The target was the S4 RNA-binding domain of tyrosine--tRNA ligase from Rhodopirellula baltica. Its binding site ran across a small beta sheet, the neighboring loops and the end of a helix.

Target sequence: LWIVEALQTAKLCNSGGDARRALSEGGVYVNNTRVEDVQKRLTVDDLDGRSVLVLRRGKRKYALLKI

The binder was a nanobody, starting from: QVQLQESGGGLVQAGGSLRLSCAASGNISRIAGMGWYRQAPGKERELVASITAEFPTDYADSVKGRFTISRDNAKNTVYLQMNSLKPEDTAVYYCAAVRLGENGTFSFDEDDVNYWGQGTQVTVSS

Computed backbone of the complex, before any changes:
Amino acid sequence: LWIVEALQTAKLCNSGGDARRALSEGGVYVNNTRVEDVQKRLTVDDLDGRSVLVLRRGKRKYALLKI
Amino acid sequence: QVQLQESGGGLVQAGGSLRLSCAASGNISRIAGMGWYRQAPGKERELVASITAEFPTDYADSVKGRFTISRDNAKNTVYLQMNSLKPEDTAVYYCAAVRLGENGTFSFDEDDVNYWGQGTQVTVSS
């Protein structure tokens, strides 16, 4: 799952453009790790033994994502 | 209904340490995250530290490296270890809890917090 699509599905971003801007600003985190690659694809390996991924935009907005 | 009970506040000299506790009780299964806010006299309430049910923590820049948030799941208790305290850390500290929304989202924006504790005073003297 492409990170830009995941951000929209999780309702942390309104559009692909919004998602790309959030990524370029360094405001997107997956499991508390900043996503620096706008082309990142989320896989089961990103779960690292957890049941869900924790997406964050900025300091305060979170979404749980099942993959 | 969730109840939050803070403890551990008090008076401490600059450079000292305090540990705050927040025990959660009631219907806590839907809590997605907990955090600590503080409010100094004449200032707006600010998010100091947050911890989520699945793992990540985050901190305000003003407290990074000095404060640590942690959780004891067996006791449903969240802690804030405050080291190297400064007079500007003087505030009422509030425990907060946020519920997981129906769409799988949650937020530590102040207006999105679902439950607040009563607050505990921390005073750091110079």
């Amino acid at each position: 799952l492409w990170i830009v699509e995941a951000l929209q599905t999780a309702k942390l971003c309104n559009s692909g453009g919004d998602a790309r801007r959030a990524l370029s600003e360094g405001g997107v985190y997956v499991n508390n790790t900043r996503v620096e690659d706008v082309q990142k694809r989320l896989t089961v390996d990103d779960l690292d033994g957890r049941s869900v991924l924790v997406l964050r935009r900025g300091k305060r907005k979170y979404a749980l994502l099942k993959i | 209904q969730v109840q939050l009970q803070e403890s551990g506040g008090g008076l401490v000299q600059a450079g000292g340490s305090l540990r705050l506790s927040c025990a959660a009780s009631g219907n806590i299964s839907r809590i997605a995250g907990m955090g600590w806010y503080r409010q100094a006299p004449g200032k707006e309430r600010e998010l100091v530290a947050s911890i989520t049910a699945e793992f990540p923590t985050d901190y305000a820049d003003s407290v990074k490296g000095r404060f640590t948030i942690s959780r004891d799941n067996a006791k449903n208790t969240v802690y804030l270890q405050m080291n190297s305290l400064k007079p500007e850390d003087t505030a009422v500290y509030y425990c907060a809890a946020v519920r997981l929304g129906e769409n799988g989202t949650f937020s530590f924006d102040e207006d999105d917090v679902n439950y607040w504790g009563q607050g505990t005073q921390v005073t750091v003297s110079s």

Numbering runs sequentially along each chain, not by an antibody scheme. All structures and binding effects were computed, not measured. Each step mutated the working design, meaning the best one so far.

Step 1 made E54->D in the binder's CDR2 loop and F108->W in CDR3. E54 had grazed the target around R50, while F108 lay against target R60 and Y62 and bonded backbone to backbone with R60. The predicted verdict was essentially unchanged binding, so the starting design stayed. Tryptophan kept the backbone bond and the Y62 contact, suggesting room for a larger ring.

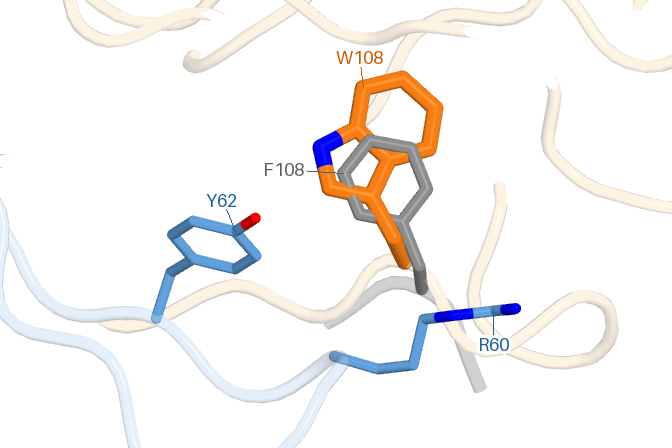
F108->W beside target R60 and Y62, with the old side chain gray, the new one orange and target residues blue. Only one of the repeated predictions is pictured each time, with dashes for its possible hydrogen bonds; the text follows the consensus of the predictions, so the two can differ.

Step 2 paired F55->Y in CDR2 with G104->V in CDR3. F55 had rested on target N31, R50 and V54, and G104 shared a backbone hydrogen bond with target L64. The pair was expected to weaken binding and was dropped. The complex could not be modelled reliably, leaving the cause open.

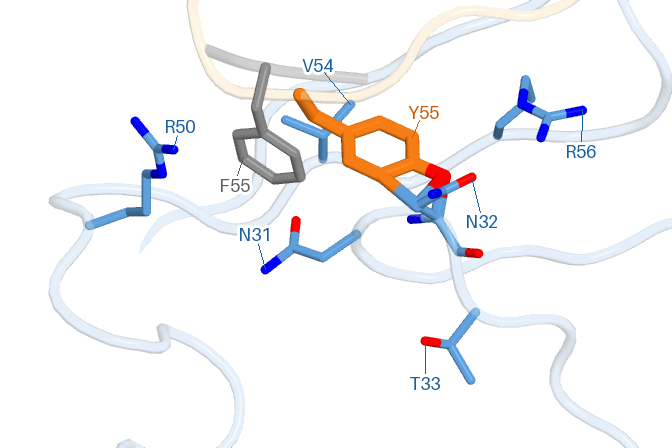
F55->Y with target N31, R50 and V54.

Step 3 tried L100->Q and G104->I, at CDR3 positions that both contacted target L64. By the model's reckoning, this was a weaker binder than the working design. Again no dependable structure emerged, though a polar glutamine may have been a poor partner for the target's leucine.

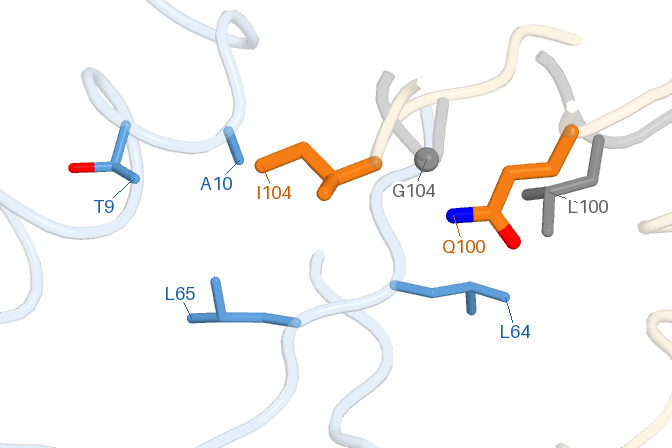
L100->Q and G104->I near target A10 and L64.

Step 4 changed only P56->V, where the CDR2 proline had touched target N32. The computed verdict was greatly improved binding, and this became the working design. Valine kept N32 and reached target N31 and V54, although binder F55 lost its packing. Its branched side chain probably fitted this patch better, and removing proline's ring may also have relaxed the loop.

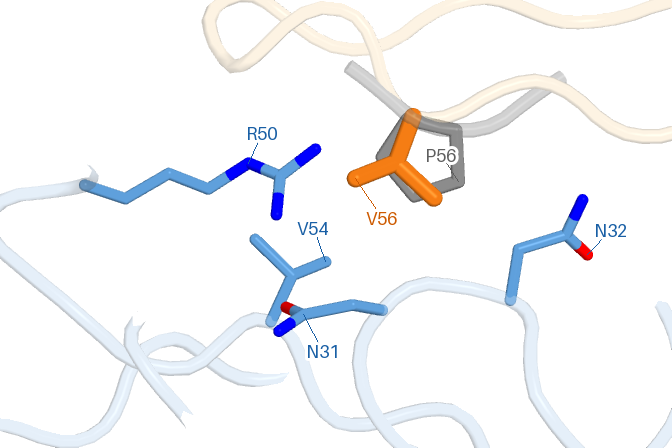
P56->V among target N31, N32 and V54.

Step 5 combined E54->Q and T57->R in CDR2. E54 now touched target V52 and V54, and the two positions made backbone hydrogen bonds to target R50 and N32, respectively. The model's guess was that binding stayed about level, so neither was kept. Both bonds survived and glutamine added packing on target R50 and L64, apparently to little effect.

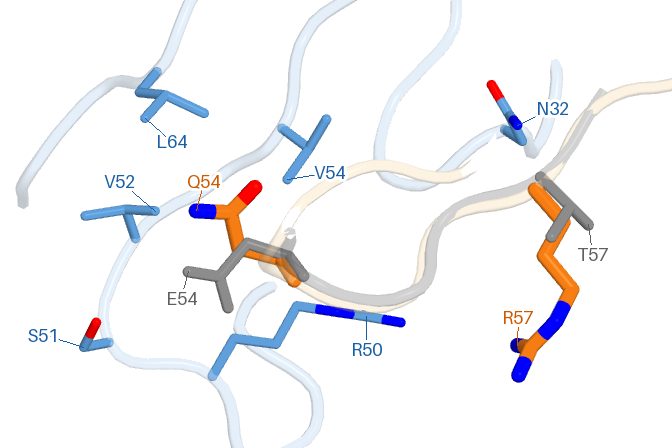
E54->Q and T57->R with target N32, R50, V54 and L64.

Step 6 made T52->V in CDR2 and T105->E in CDR3, replacing threonines that sat on target Y62 and A63, respectively. The variant was modelled as a stronger binder, and both mutations were carried forward. Binder V52 spanned target V54 and Y62, and binder F55 regained its packing as E54 let go. Since E105 only skimmed the target, the nonpolar valine was the likelier contributor, though it was not tested alone.

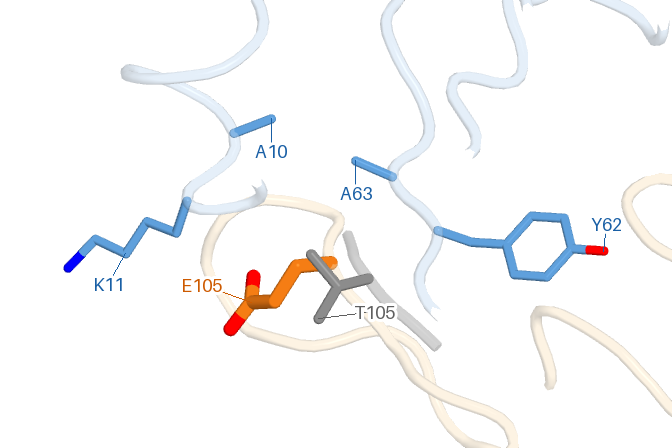
T105->E near target A10, Y62 and A63.

Step 7 tried V52->S and F55->Y, whose original side chains together covered target N31, R50, V54 and Y62. The predicted verdict was reduced binding. Serine merely brushed target V54, and tyrosine R50, suggesting that hydroxyl groups suited this nonpolar cluster poorly.

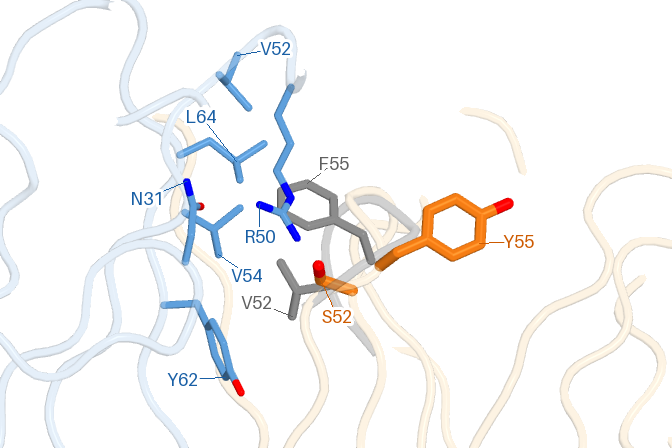
V52->S and F55->Y with target N31, R50, V54 and Y62.

Step 8 introduced S50->Y in CDR2 and D109->N in CDR3. S50 had scarcely reached target Y62, and D109 formed a salt bridge with target K61. The changes were expected to weaken binding. Tyrosine gained packing on target R60 and Y62 and a hydrogen bond to Y62, but the salt bridge vanished and binder V52 and V56 lost some packing. The large ring may have displaced its neighbors.

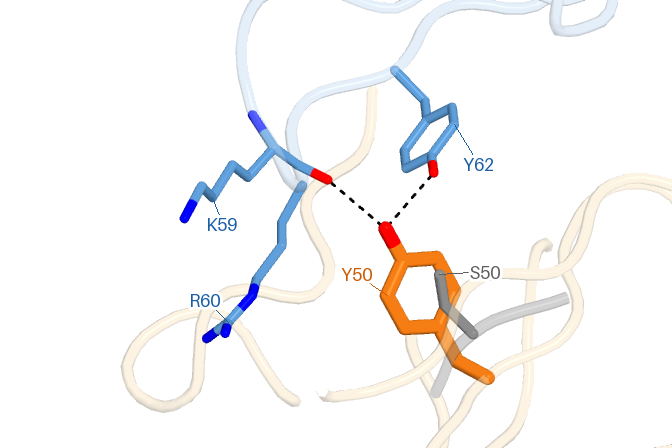
S50->Y beside target R60 and Y62.

Step 9 combined G104->V and F106->P. These CDR3 positions paired with the backbone of target L64 and Y62, and F106 lay across target Y62, A63 and L64. The model reckoned the variant a weaker binder. Proline retained a backbone bond to Y62, but V104 and binder L100 both lost L64, so that end of the pairing had probably loosened.

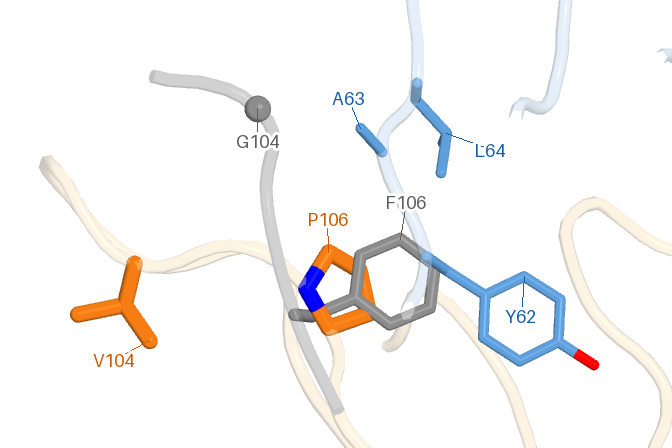
G104->V and F106->P along target Y62, A63 and L64.

Step 10 enlarged the two binder valines that met at target V54, through V52->F and V56->L. The computed verdict was sharply reduced binding. Leucine kept its predecessor's partners, but binder F52 and F55 came off V54, and binder D58 lost salt bridges to target R56 and K59. Overcrowding seemed a likely cause.

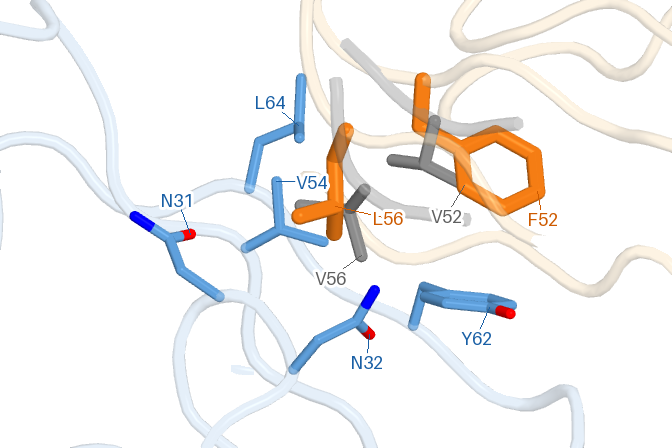
V52->F and V56->L with target N31, N32, V54 and Y62.

Step 11 made F108->L and D109->P, replacing the ring on target R60 and Y62 and the charge paired with target K61. The model's guess was much weaker binding. Leucine held the backbone bond but no longer leaned on R60, and proline could not form the salt bridge. Either loss, or a stiffer loop, could have been responsible.

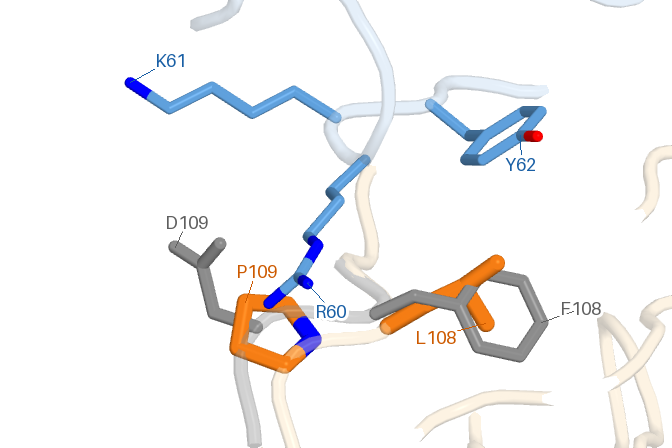
F108->L and D109->P near target R60, K61 and Y62.

Step 12 tried G104->M and F108->Q, at the positions bonded to the backbone of target L64 and R60. This was predicted to be a far weaker binder than the working design. Both bonds persisted, though binder F55 slipped off target V54. Glutamine still reached target R60 and Y62, but perhaps made a poor substitute for an aromatic face.

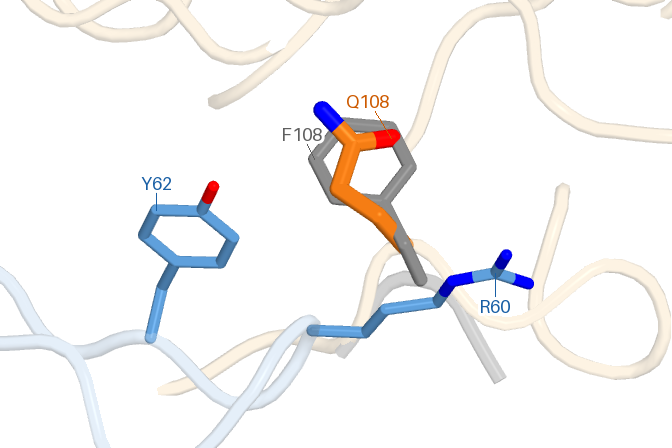
F108->Q beside target R60 and Y62.

Step 13 made F55->K alone, swapping out the ring on target N31, R50 and V54. The modelled verdict was reduced binding. Lysine managed only a glancing contact with R50. It probably lacked the broad nonpolar surface, and its positive charge may have been unwelcome beside arginine.

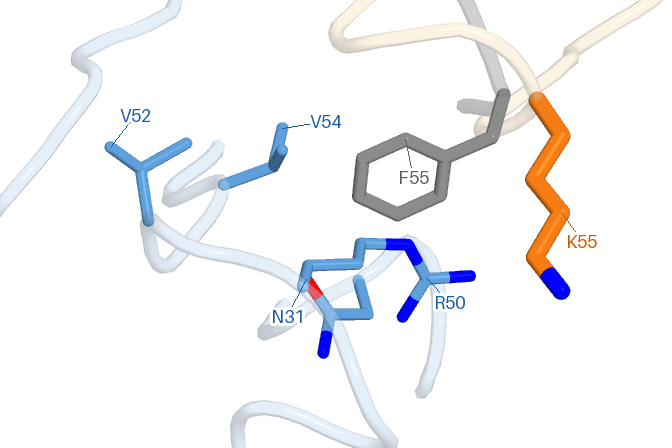
F55->K with target N31, R50 and V54.

Step 14 paired V56->I, on target N31, N32 and V54, with G104->F, at the backbone bond to target L64. Binding was expected to remain about the same, and the working design stood. Isoleucine kept the same partners, while phenylalanine preserved the bond and settled against L64. Glycine was therefore apparently not essential there.

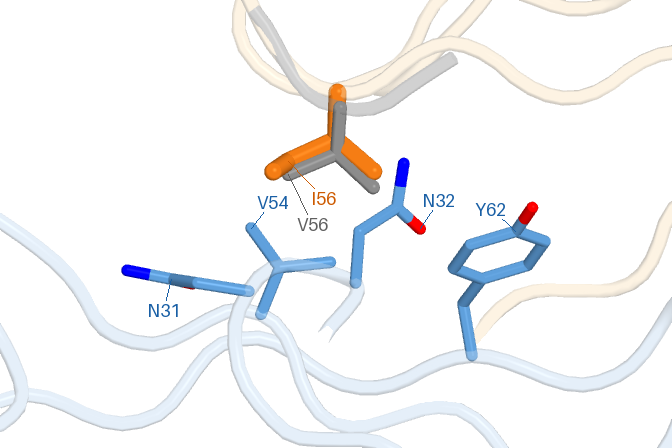
V56->I among target N31, N32 and V54.

Step 15 made V98->L and N103->A in CDR3. V98 had no lasting contact with the target, and N103 touched target K11. By the model's reckoning this was a stronger binder, and both mutations joined the working design. Alanine reached target A10 as well as K11, and binder A32 in CDR1 met target L64, although binder D58 lost its bridge to target R56. The small alanine may have fitted closer to the helix, or L98, still off the interface, may have reshaped the loop.

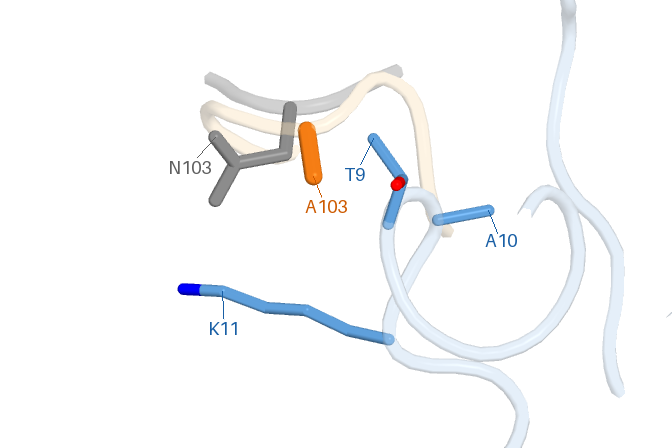
N103->A near target T9, A10 and K11.

Step 16 tested E54->D alone, at a position that now had no stable target partner. The predicted verdict was unchanged binding, and it was not kept. Aspartate just grazed target R50, consistent with a peripheral role.

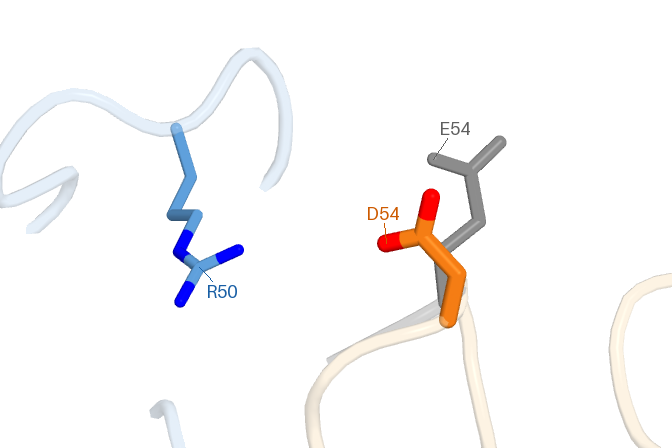
E54->D beside target R50.

Step 17 combined A53->G and F55->V in CDR2. A53 had lightly touched target V52, V54 and L64, while F55 covered target N31, R50 and V54. The model's guess was that the pair weakened binding. Glycine lost contact, valine hardly reached R50, and binder V56 lost N31, suggesting that the smaller residues left the patch underfilled.

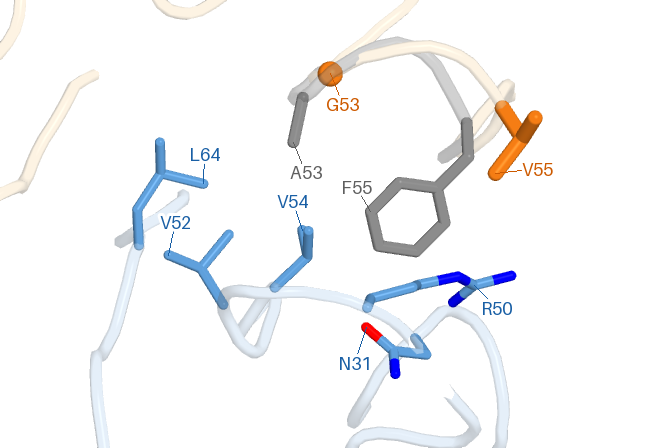
A53->G and F55->V with target N31, R50, V54 and L64.

Step 18 tried G104->N and E105->I. G104 held its backbone bond to target L64, and E105 sat loosely by target A10, K11, Y62 and A63. The variant was modelled as a much weaker binder. The bond remained and isoleucine met target K11 and L12, but binder A103 and A32 lost their packing, perhaps because the loop had shifted.

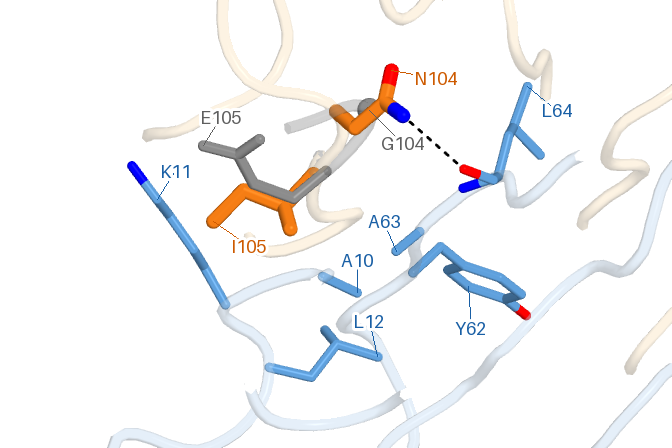
G104->N and E105->I near target A10, K11, L12 and L64.

The best design overall came from step 15. It carried T52->V, P56->V, V98->L, N103->A and T105->E, and was predicted to bind far better than the start, with a confidently modelled interface.

Final sequence: QVQLQESGGGLVQAGGSLRLSCAASGNISRIAGMGWYRQAPGKERELVASIVAEFVTDYADSVKGRFTISRDNAKNTVYLQMNSLKPEDTAVYYCAALRLGEAGEFSFDEDDVNYWGQGTQVTVSS

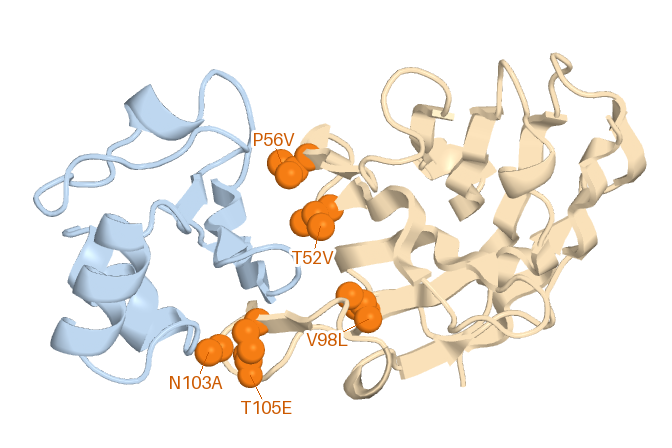
The final complex, with the target pale blue, the binder pale orange and the mutated side chains as orange spheres.

The predictions favored a snug, nonpolar CDR2 over target N31, N32, V54 and Y62: valine at binder position 52, phenylalanine at 55, and valine or perhaps isoleucine at 56. P56->V was the only gain isolated to one mutation. Every variant replacing F55 fared worse, as did the pairs that put serine or phenylalanine at 52.

In CDR3, they favored backbone pairing with target R60, Y62 and L64, supported by binder L100, aromatic rings at 106 and 108, and possibly a small residue at 103. Glycine was the safest choice at 104, though phenylalanine was tolerated in one pair. Salt bridges seemed less decisive, since one was lost in an improving step. On the evidence of paired mutations, the things to avoid were prolines at 106 or 109, nonaromatic residues at 108, and bulky additions that gained contacts at the expense of their neighbors' packing.